The binder covers a largely nonpolar helical face of a putative Crp/Fnr-family transcriptional regulator from Variovorax, along with neighboring loops and strands. Leucines run along this face, and arginines flank it. All structures and binding effects described here are predicted by computation; none has been measured in a laboratory.

Target sequence: MYLHTLVADLPHADRTALDEASELRAYQCDETVLASGEWTDRVYCVASGLLQVVSHGRAGGADVVTDLICQHDFFLGPSLSESRYQAKHTLVAAEASSVYLIPVAALRGLCEQYPQMALKLLGMAIERTRAMRGQLGLG

Starting binder: NSEKEREEYKRIIIKLIKELKKEMKLLKKEFKKYEKRNGKKDDKAEKIVKPTLEFAQDVINFVKEIIN

Modelled complex:
Amino acid sequence: MYLHTLVADLPHADRTALDEASELRAYQCDETVLASGEWTDRVYCVASGLLQVVSHGRAGGADVVTDLICQHDFFLGPSLSESRYQAKHTLVAAEASSVYLIPVAALRGLCEQYPQMALKLLGMAIERTRAMRGQLGLG
Amino acid sequence: NSEKEREEYKRIIIKLIKELKKEMKLLKKEFKKYEKRNGKKDDKAEKIVKPTLEFAQDVINFVKEIIN
Repeated sequence: MYLHTLVADLPHADRTALDEASELRAYQCDETVLASGEWTDRVYCVASGLLQVVSHGRAGGADVVTDLICQHDFFLGPSLSESRYQAKHTLVAAEASSVYLIPVAALRGLCEQYPQMALKLLGMAIERTRAMRGQLGLG
Repeated sequence: NSEKEREEYKRIIIKLIKELKKEMKLLKKEFKKYEKRNGKKDDKAEKIVKPTLEFAQDVINFVKEIIN
């Protein structure tokens, strides 16, 4: 987390504080990282490996993978406007993975103090949206 | 940061929010074209596009809350 591009330009003390408030957890293949319906106060950022976003559907009773979260991606579609939220989907490790669990409140506090973080979040969202549009244009 | 710097960041943030909303509209448009070409057989594309748009909206809502 310390060197992640979202926070790399912040003062050393603030980056260290965020890293100390965050947890780096290891997950085995098929291990649940966050269960649908679970309340959490964390954002999940893949340090290594791969996560699947799983919807528990009724179509034939099978679960459906709706997204993949790769290294350096870390914003799942949970609301960032509150420090706690109820998971809409299940996150499962698709392979052995390391994941940063970042307190939403800590991330919000940094964004309130450093407007450049809001710029970076917006930049990430713009880039992701453009990339998705480009992918659709290819298919 | 100085008050002038903070106000300048807020102005840039507002511009980026407008840009993101424009990109979201363009993505929705491109997805309709994709569905027309592929006949909605590709459920995976819809399942990726919707979370992408939700993420973008969540970032907008969050940033608006921070700068207000």

The binder is a 68-residue minibinder with two helices. Helix 1 follows the target from Pro115 to Gly139, and helix 2 runs back toward Leu80 and Arg108. Substitutions are always in the binder, and three-letter names denote target residues unless marked as the binder's.

## Mutant 1: positions 13 and 45

Isoleucine 13, which rests on Leu119, changes to leucine, and alanine 45, which grazes Leu136, to tyrosine. Applied to the starting design, the pair is predicted to be binding-neutral and is not kept. The leucine also reaches Ala118 and Leu122, but the tyrosine finds no stable partner. Exchanging similar aliphatic side chains probably changes little on this nonpolar patch.

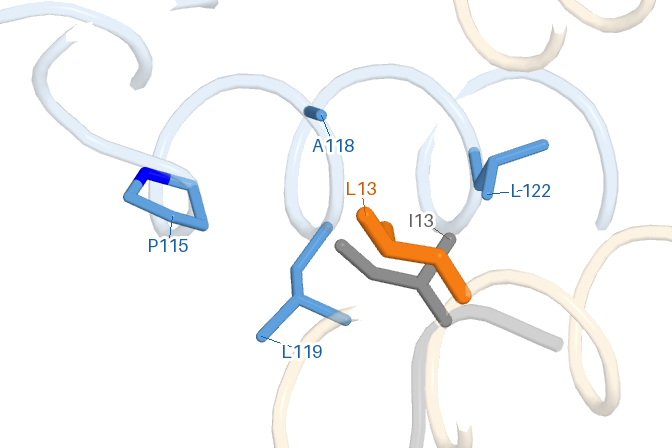
Isoleucine 13 to leucine near Ala118, Leu119 and Leu122, with the old side chain gray, the new one orange and target residues blue. Each close-up shows one of several predicted models, with close polar atoms joined by dashes; a bond that most other predictions lack is treated as absent in the text.

## Mutant 2: positions 34 and 62

This mutant changes tyrosine 34 to lysine and phenylalanine 62 to tryptophan. The tyrosine lies against Leu136 and Gly139, the phenylalanine among Leu80, Arg108, Cys111 and Leu121. Predicted binding stays about the same, so the starting design stands. The lysine retains Leu136 and hydrogen-bonds to the Gly139 backbone, while the tryptophan trades Cys111 for Leu107. Both seem to do roughly their predecessors' work.

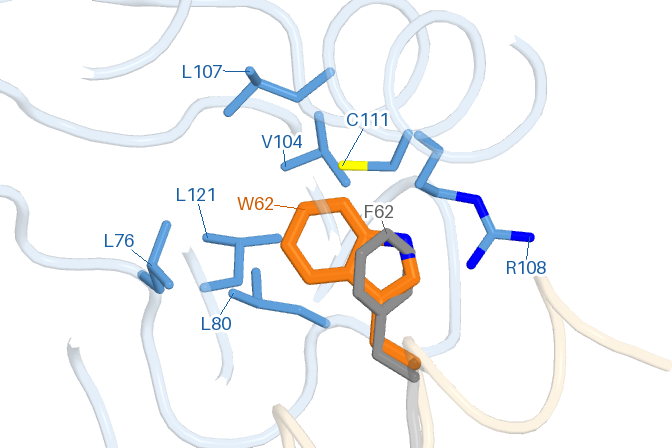
Phenylalanine 62 to tryptophan, with Leu80, Leu107, Arg108, Cys111 and Leu121.

## Mutant 3: positions 58 and 66

Aspartate 58, against Ser79, changes to threonine, and isoleucine 66, against Cys111 and Glu112, to valine. The modeled complex suggests tighter binding, making this the best design so far, and both substitutions carry forward. The valine keeps the same partners. The threonine hydrogen-bonds to the Pro78 backbone and touches Leu80, and binder Phe62 now reaches Leu107. A hydroxyl paired with a methyl group may suit this loop better than a charge, though neither substitution is tested alone.

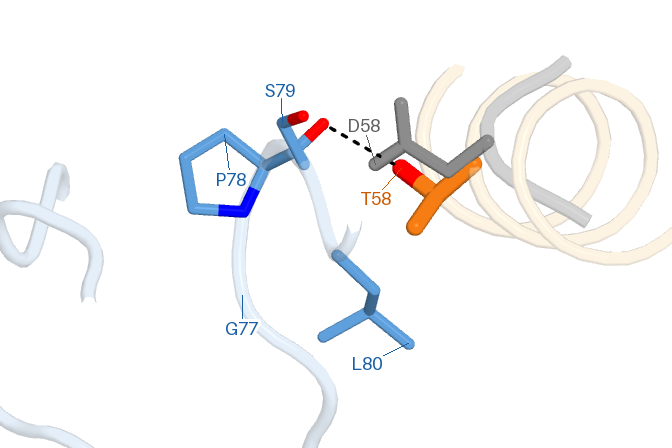
Aspartate 58 to threonine beside Pro78, Ser79 and Leu80.

## Mutant 4: positions 56 and 65

Alanine 56, in marginal contact with Ala125 and Thr129, changes to leucine. Glutamate 65, which hydrogen-bonds to Ser81 and forms a salt bridge with Arg108, changes to phenylalanine. We would expect much weaker binding than for the best design so far, and both are discarded. The ring touches Ser81 and Arg108 but supplies neither polar bond. The leucine presses on Ala125 and Thr129 while binder Thr52 and Phe55 lose contacts, suggesting that its bulk pushes helix 2 away.

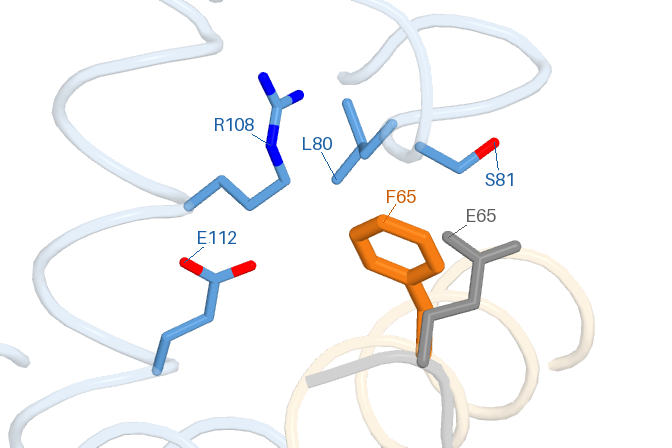
Glutamate 65 to phenylalanine, with Ser81 and Arg108.

## Mutant 5: positions 19, 26, 38 and 51

The substitutions are glutamate 19 to lysine, leucine 26 to phenylalanine, asparagine 38 to aspartate and proline 51 to isoleucine. The glutamate touches Ile126 and pairs with Arg130, the leucine rests on Arg133, and the asparagine and proline brush Gly139 and Thr66, respectively. The set is computed to be binding-neutral and is not adopted. The lysine keeps Ile126 but brings like charge near Arg130, the phenylalanine keeps Arg133, the aspartate disengages and the isoleucine settles on Thr66. Either the salt bridge matters little or the other changes offset its loss.

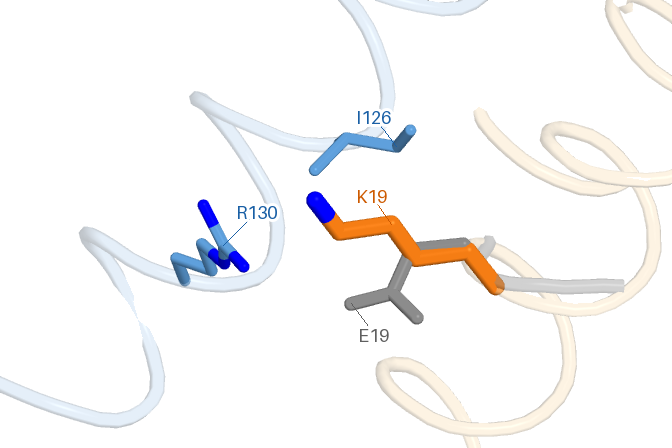
Glutamate 19 to lysine, with Ile126 and Arg130.

## Mutant 6: positions 23, 24 and 54

Glutamate 23, which touches Thr129 and forms salt bridges with Arg130 and Arg133, changes to glutamine. Methionine 24 changes to leucine and glutamate 54 to tyrosine; the former skims Thr129, the latter Lys88 and His89. Relative to the best design so far, predicted binding deteriorates, and the mutant is dropped. The glutamine keeps Thr129 and hydrogen-bonds to Arg133, the leucine stays peripheral and the tyrosine meets Pro78. Binder Glu19 loses Ile126 and binder Glu30 leaves Leu136, so helix 1 may sit less snugly.

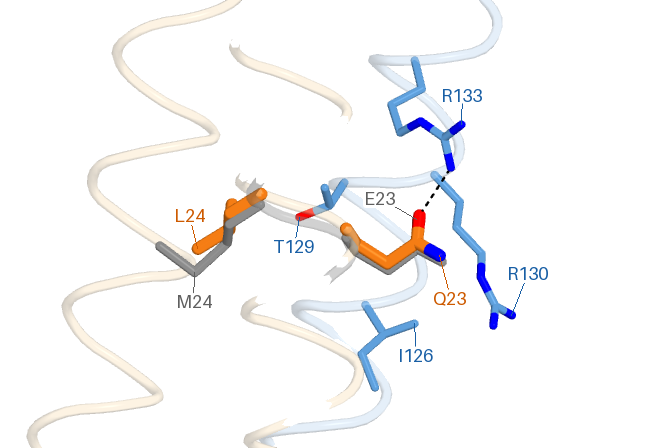
Glutamate 23 to glutamine and methionine 24 to leucine, with Thr129, Arg130 and Arg133.

## Mutant 7: positions 6, 13, 58 and 65

Here arginine 6 changes to valine, isoleucine 13 to tyrosine, threonine 58 to serine and glutamate 65 to glutamine. The originals respectively graze the Glu112–Pro115 region, touch Leu119, engage Pro78 and Leu80, and bond to Ser81 and Arg108. The model suggests looser binding, and none is retained. The valine has no lasting contact, the serine bonds to the loop backbone, and the glutamine merely touches Ser81. The tyrosine adds Pro115 and Ala118, but binder Tyr9 and Leu16 lose contacts nearby. Crowding there and the missing Arg108 salt bridge are both plausible costs.

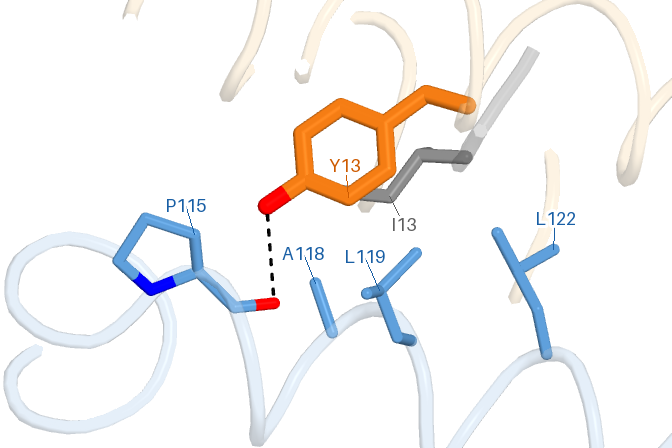
Isoleucine 13 to tyrosine, with Pro115, Ala118 and Leu119.

## Mutant 8: positions 23 and 66

Glutamate 23, set among Thr129, Arg130 and Arg133, changes to aspartate, and valine 66, on Cys111 and Glu112, to arginine. We would expect weaker binding, so the best design so far is unchanged. The aspartate preserves both salt bridges but loses Thr129. The arginine pairs with Glu112, yet leaves Cys111 and approaches the positive Arg108. Repulsion, together with lost helix 1 contacts at Leu119, Ile126 and Leu136, may outweigh the new charge pairing.

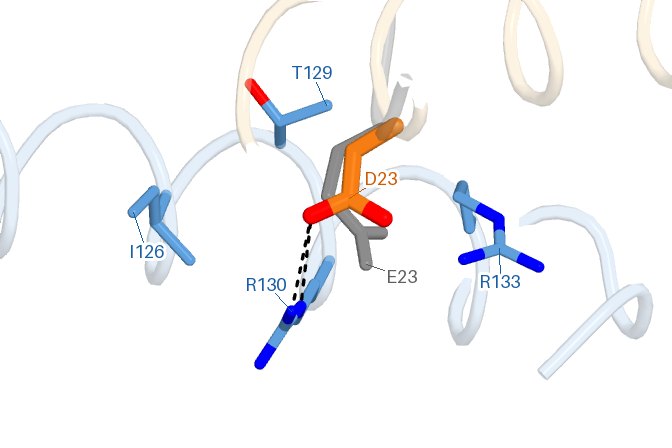
Glutamate 23 to aspartate, with Thr129, Arg130 and Arg133.

## Mutant 9: positions 55, 62 and 65

Phenylalanine 55, on Leu76, Ala125 and Arg128, changes to leucine. Phenylalanine 62, in the pocket lined by Leu80, Leu107 and Leu121, also changes to leucine, and glutamate 65, the partner of Ser81 and Arg108, to isoleucine. Together these are predicted to disfavor binding and are rejected. The leucine at 55 loses Ala125, the one at 62 falls short of Leu107 and Leu121, and the isoleucine only touches Ser81. Shallower packing and lost polar bonds could each contribute.

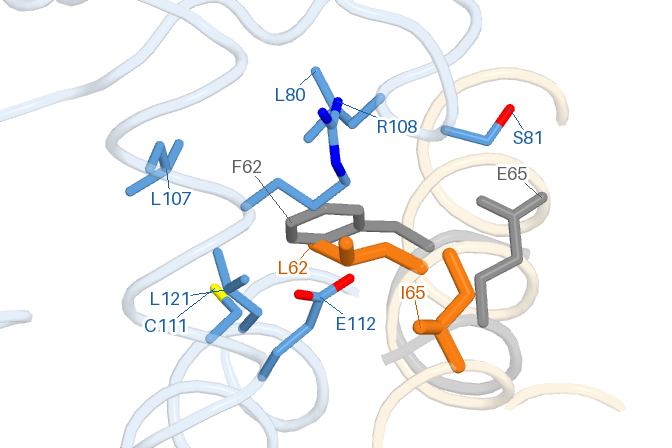
Phenylalanine 62 to leucine and glutamate 65 to isoleucine, with Leu80, Ser81, Leu107, Arg108 and Leu121.

## Mutant 10: positions 23, 37, 51 and 63

This mutant changes glutamate 23 to tyrosine, arginine 37 to tyrosine, proline 51 to methionine and valine 63 to alanine. The originals respectively pair with Arg130 and Arg133, bond to the Leu136 and Gly139 backbone, brush Thr66, and cover Ala118 and Leu122. Computed binding declines, and nothing carries forward. The tyrosine at 23 spreads from Ile126 to Arg133, the one at 37 meets Leu138, and the methionine reaches Val53, Thr66 and His89. These gains apparently fail to offset the lost polar bonds, the alanine's loss of Ala118, or looser helix 1 packing.

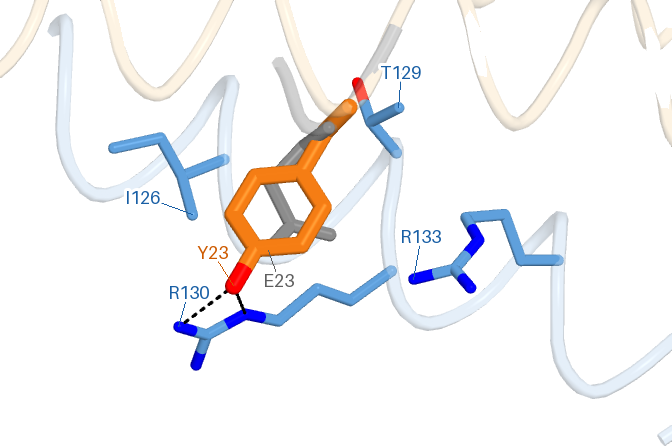
Glutamate 23 to tyrosine, with Ile126, Thr129, Arg130 and Arg133.

## Mutant 11: positions 30 and 62

Glutamate 30, lying on Arg133, Leu136 and Gly137, changes to aspartate, and phenylalanine 62, in the Leu80 pocket, to alanine. The modeled complex suggests that the pair loosens binding, so it is set aside. The aspartate exchanges its packing for a salt bridge with Arg133, and the alanine scarcely reaches Leu80. The vacated hydrophobic pocket is the likelier cost.

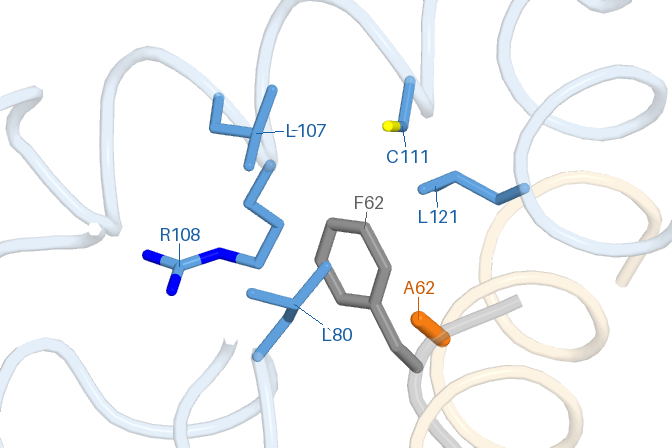
Phenylalanine 62 to alanine, with Leu80, Leu107, Cys111 and Leu121.

## Mutant 12: positions 16, 19 and 62

Leucine 16, on Leu119, Leu122 and Ile126, changes to isoleucine. Glutamate 19, paired with Arg130, changes to tyrosine, and the pocket-filling phenylalanine 62 to aspartate. Expected binding is weaker than that of the best design so far, which stands. The isoleucine retains only Leu122, and the tyrosine hydrogen-bonds to Arg130. The aspartate bonds to Ser79 and the Leu80 backbone, abandoning the pocket's depths. Hydrogen bonds probably compensate poorly for so much nonpolar contact.

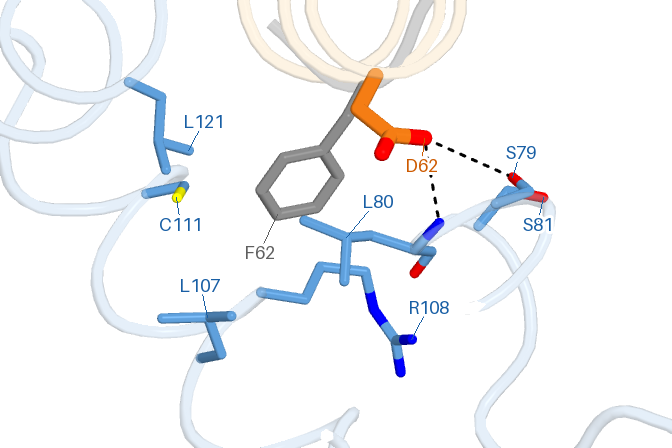
Phenylalanine 62 to aspartate, with Ser79, Leu80, Leu107 and Leu121.

## Mutant 13: positions 23, 31 and 51

The substitutions are glutamate 23 to asparagine, phenylalanine 31 to leucine and proline 51 to asparagine. The glutamate bridges Arg130 and Arg133, the phenylalanine rests on Leu136, and the proline skims Thr66. The combination is predicted to favor binding and becomes the best design so far.

The asparagine at 51 hydrogen-bonds to Asp67, and removing proline may also steady helix 2. The leucine only grazes Leu136. The asparagine at 23 touches Thr129 and bonds to Arg133, just as glutamine does in mutant 6, so those contacts do not explain the gain. The salt bridges at 23 appear dispensable in this combination.

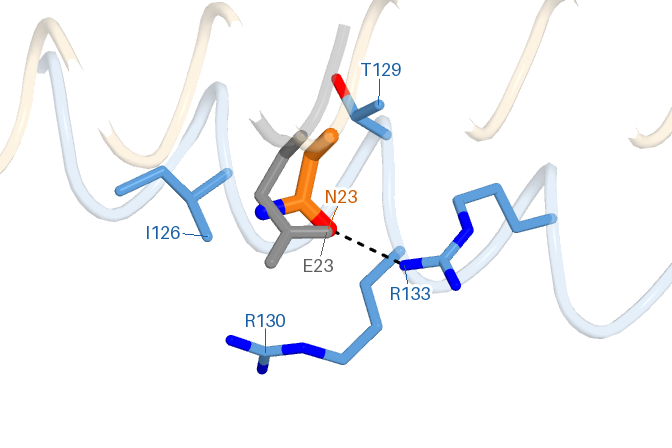
Glutamate 23 to asparagine, with Thr129, Arg130 and Arg133.

## Mutant 14: positions 54 and 65

Glutamate 54, now paired with Lys88, changes to aspartate, and glutamate 65, bonded to Ser81 and Arg108, to alanine. Predicted binding worsens, and both are discarded. Neither shorter side chain holds a target contact. Every replacement at 65 has accompanied a predicted decline, which points toward that glutamate without isolating it.

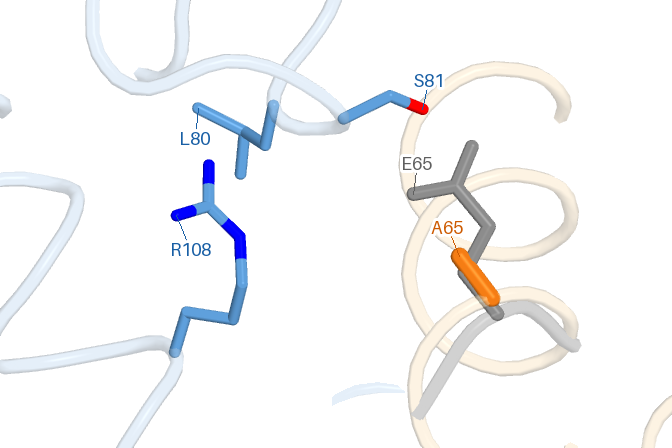
Glutamate 65 to alanine, with Ser81 and Arg108.

## Mutant 15: positions 43, 45 and 47

Aspartate 43 changes to isoleucine, alanine 45 to methionine and lysine 47 to glutamate. Only the lysine has a steady partner, Val64. The model suggests essentially no change in binding, and the set is not kept. The isoleucine brushes Arg58, the methionine covers Met132 and Leu136, and the glutamate pairs with Arg58 and touches Thr66. These additions bring no evident benefit, perhaps because they lie at the interface's edge.

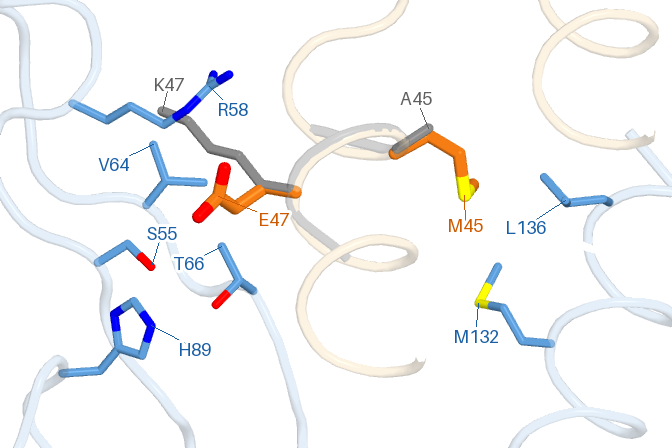
Lysine 47 to glutamate and alanine 45 to methionine, with Arg58, Thr66, Met132 and Leu136.

## Mutant 16: positions 31, 58 and 62

Leucine 31, grazing Leu136, changes to isoleucine. Threonine 58, on Pro78 and Leu80, changes to arginine, and phenylalanine 62, in the adjacent pocket, to tryptophan. We would expect weaker binding, and the mutant is dropped. The isoleucine rests on Leu136, and the arginine bonds to the Leu76 backbone but leaves Leu80. The tryptophan shifts toward Val43 and the Leu76–Ser79 loop, losing Arg108, Cys111 and Leu121. Since mutant 2 tolerates tryptophan, the problem may be the arginine or two bulky neighbors together.

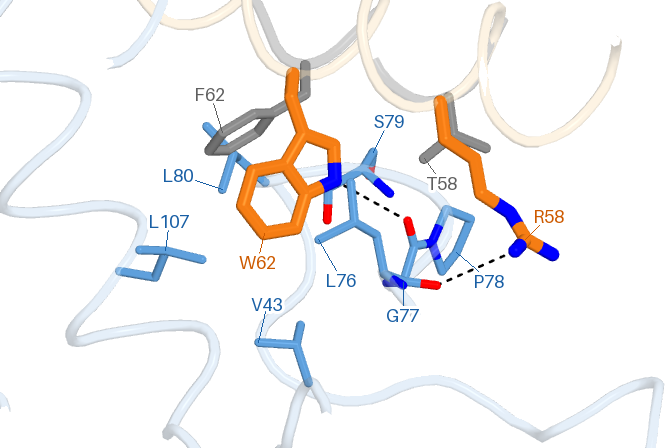
Phenylalanine 62 to tryptophan and threonine 58 to arginine, with Val43, Leu76, Pro78, Leu80 and Leu107.

## Mutant 17: positions 16, 43, 48 and 54

This mutant changes leucine 16 to phenylalanine, aspartate 43 to isoleucine, isoleucine 48 to serine and glutamate 54 to glutamine. The leucine touches Leu122 and Ile126, the aspartate has no steady partner, the isoleucine contacts Thr66 and Met132, and the glutamate pairs with Lys88. The set is predicted to favor binding over the best design so far and is kept.

The phenylalanine adds Leu119 and Gly123, whose lack of a side chain plausibly leaves room for a ring. The serine keeps Met132 and hydrogen-bonds to the Thr66 backbone, while binder Asn51 gains a bond to His89. The new isoleucine stays unengaged, and the glutamine gives up Lys88 and just brushes His89. Positions 16 and 48 are the likeliest contributors, though neither is isolated.

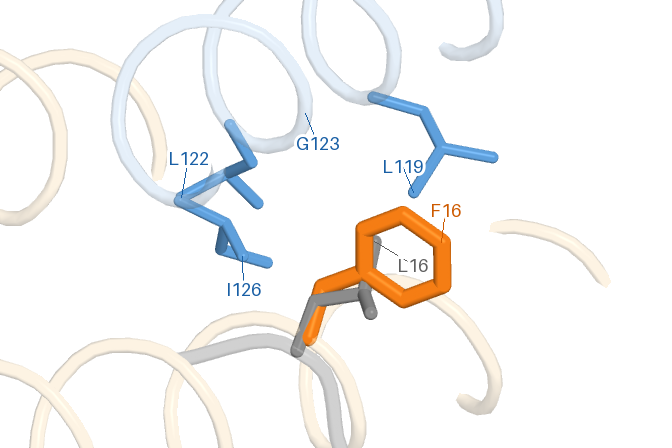
Leucine 16 to phenylalanine, with Leu119, Leu122, Gly123 and Ile126.

## The final design

Mutant 17, which includes the substitutions of mutants 3 and 13, is the best overall. Its interface is modeled with confidence, and its predicted binding is far better than the starting design's.

Final binder: NSEKEREEYKRIIIKFIKELKKNMKLLKKELKKYEKRNGKKDIKAEKSVKNTLQFAQTVINFVKEVIN

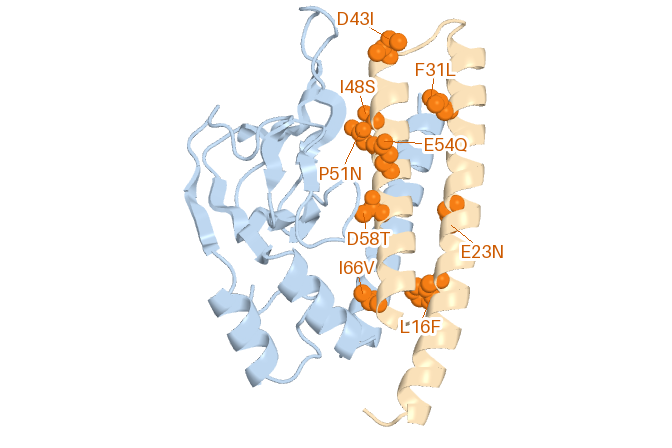
The final complex, with the target pale blue, the binder pale orange and side chains that differ from the start shown as orange spheres.

## What the target wants

The predictions favor continuous nonpolar coverage from Leu119 to Leu136, supplied by binder Tyr9, Ile13, Phe16, Leu20, Leu27, Phe55, Val59 and Val63. They also favor an aromatic ring at binder position 62, preferably phenylalanine, in the Leu80 pocket, with glutamate at 65 engaging Ser81 and Arg108. Small, uncharged hydrogen-bonding side chains appear to suit the margins: binder Thr58 at the Pro78 loop, Ser48 and Asn51 near Thr66 and Asp67, and Asn23 at Arg133.

The predictions argue against shrinking position 62, replacing glutamate 65, adding bulk at 56, or placing arginine at 58 or 66, although each lesson comes from combined substitutions. Extra contacts or salt bridges at the rim do not reliably improve predicted binding, particularly when central packing is lost.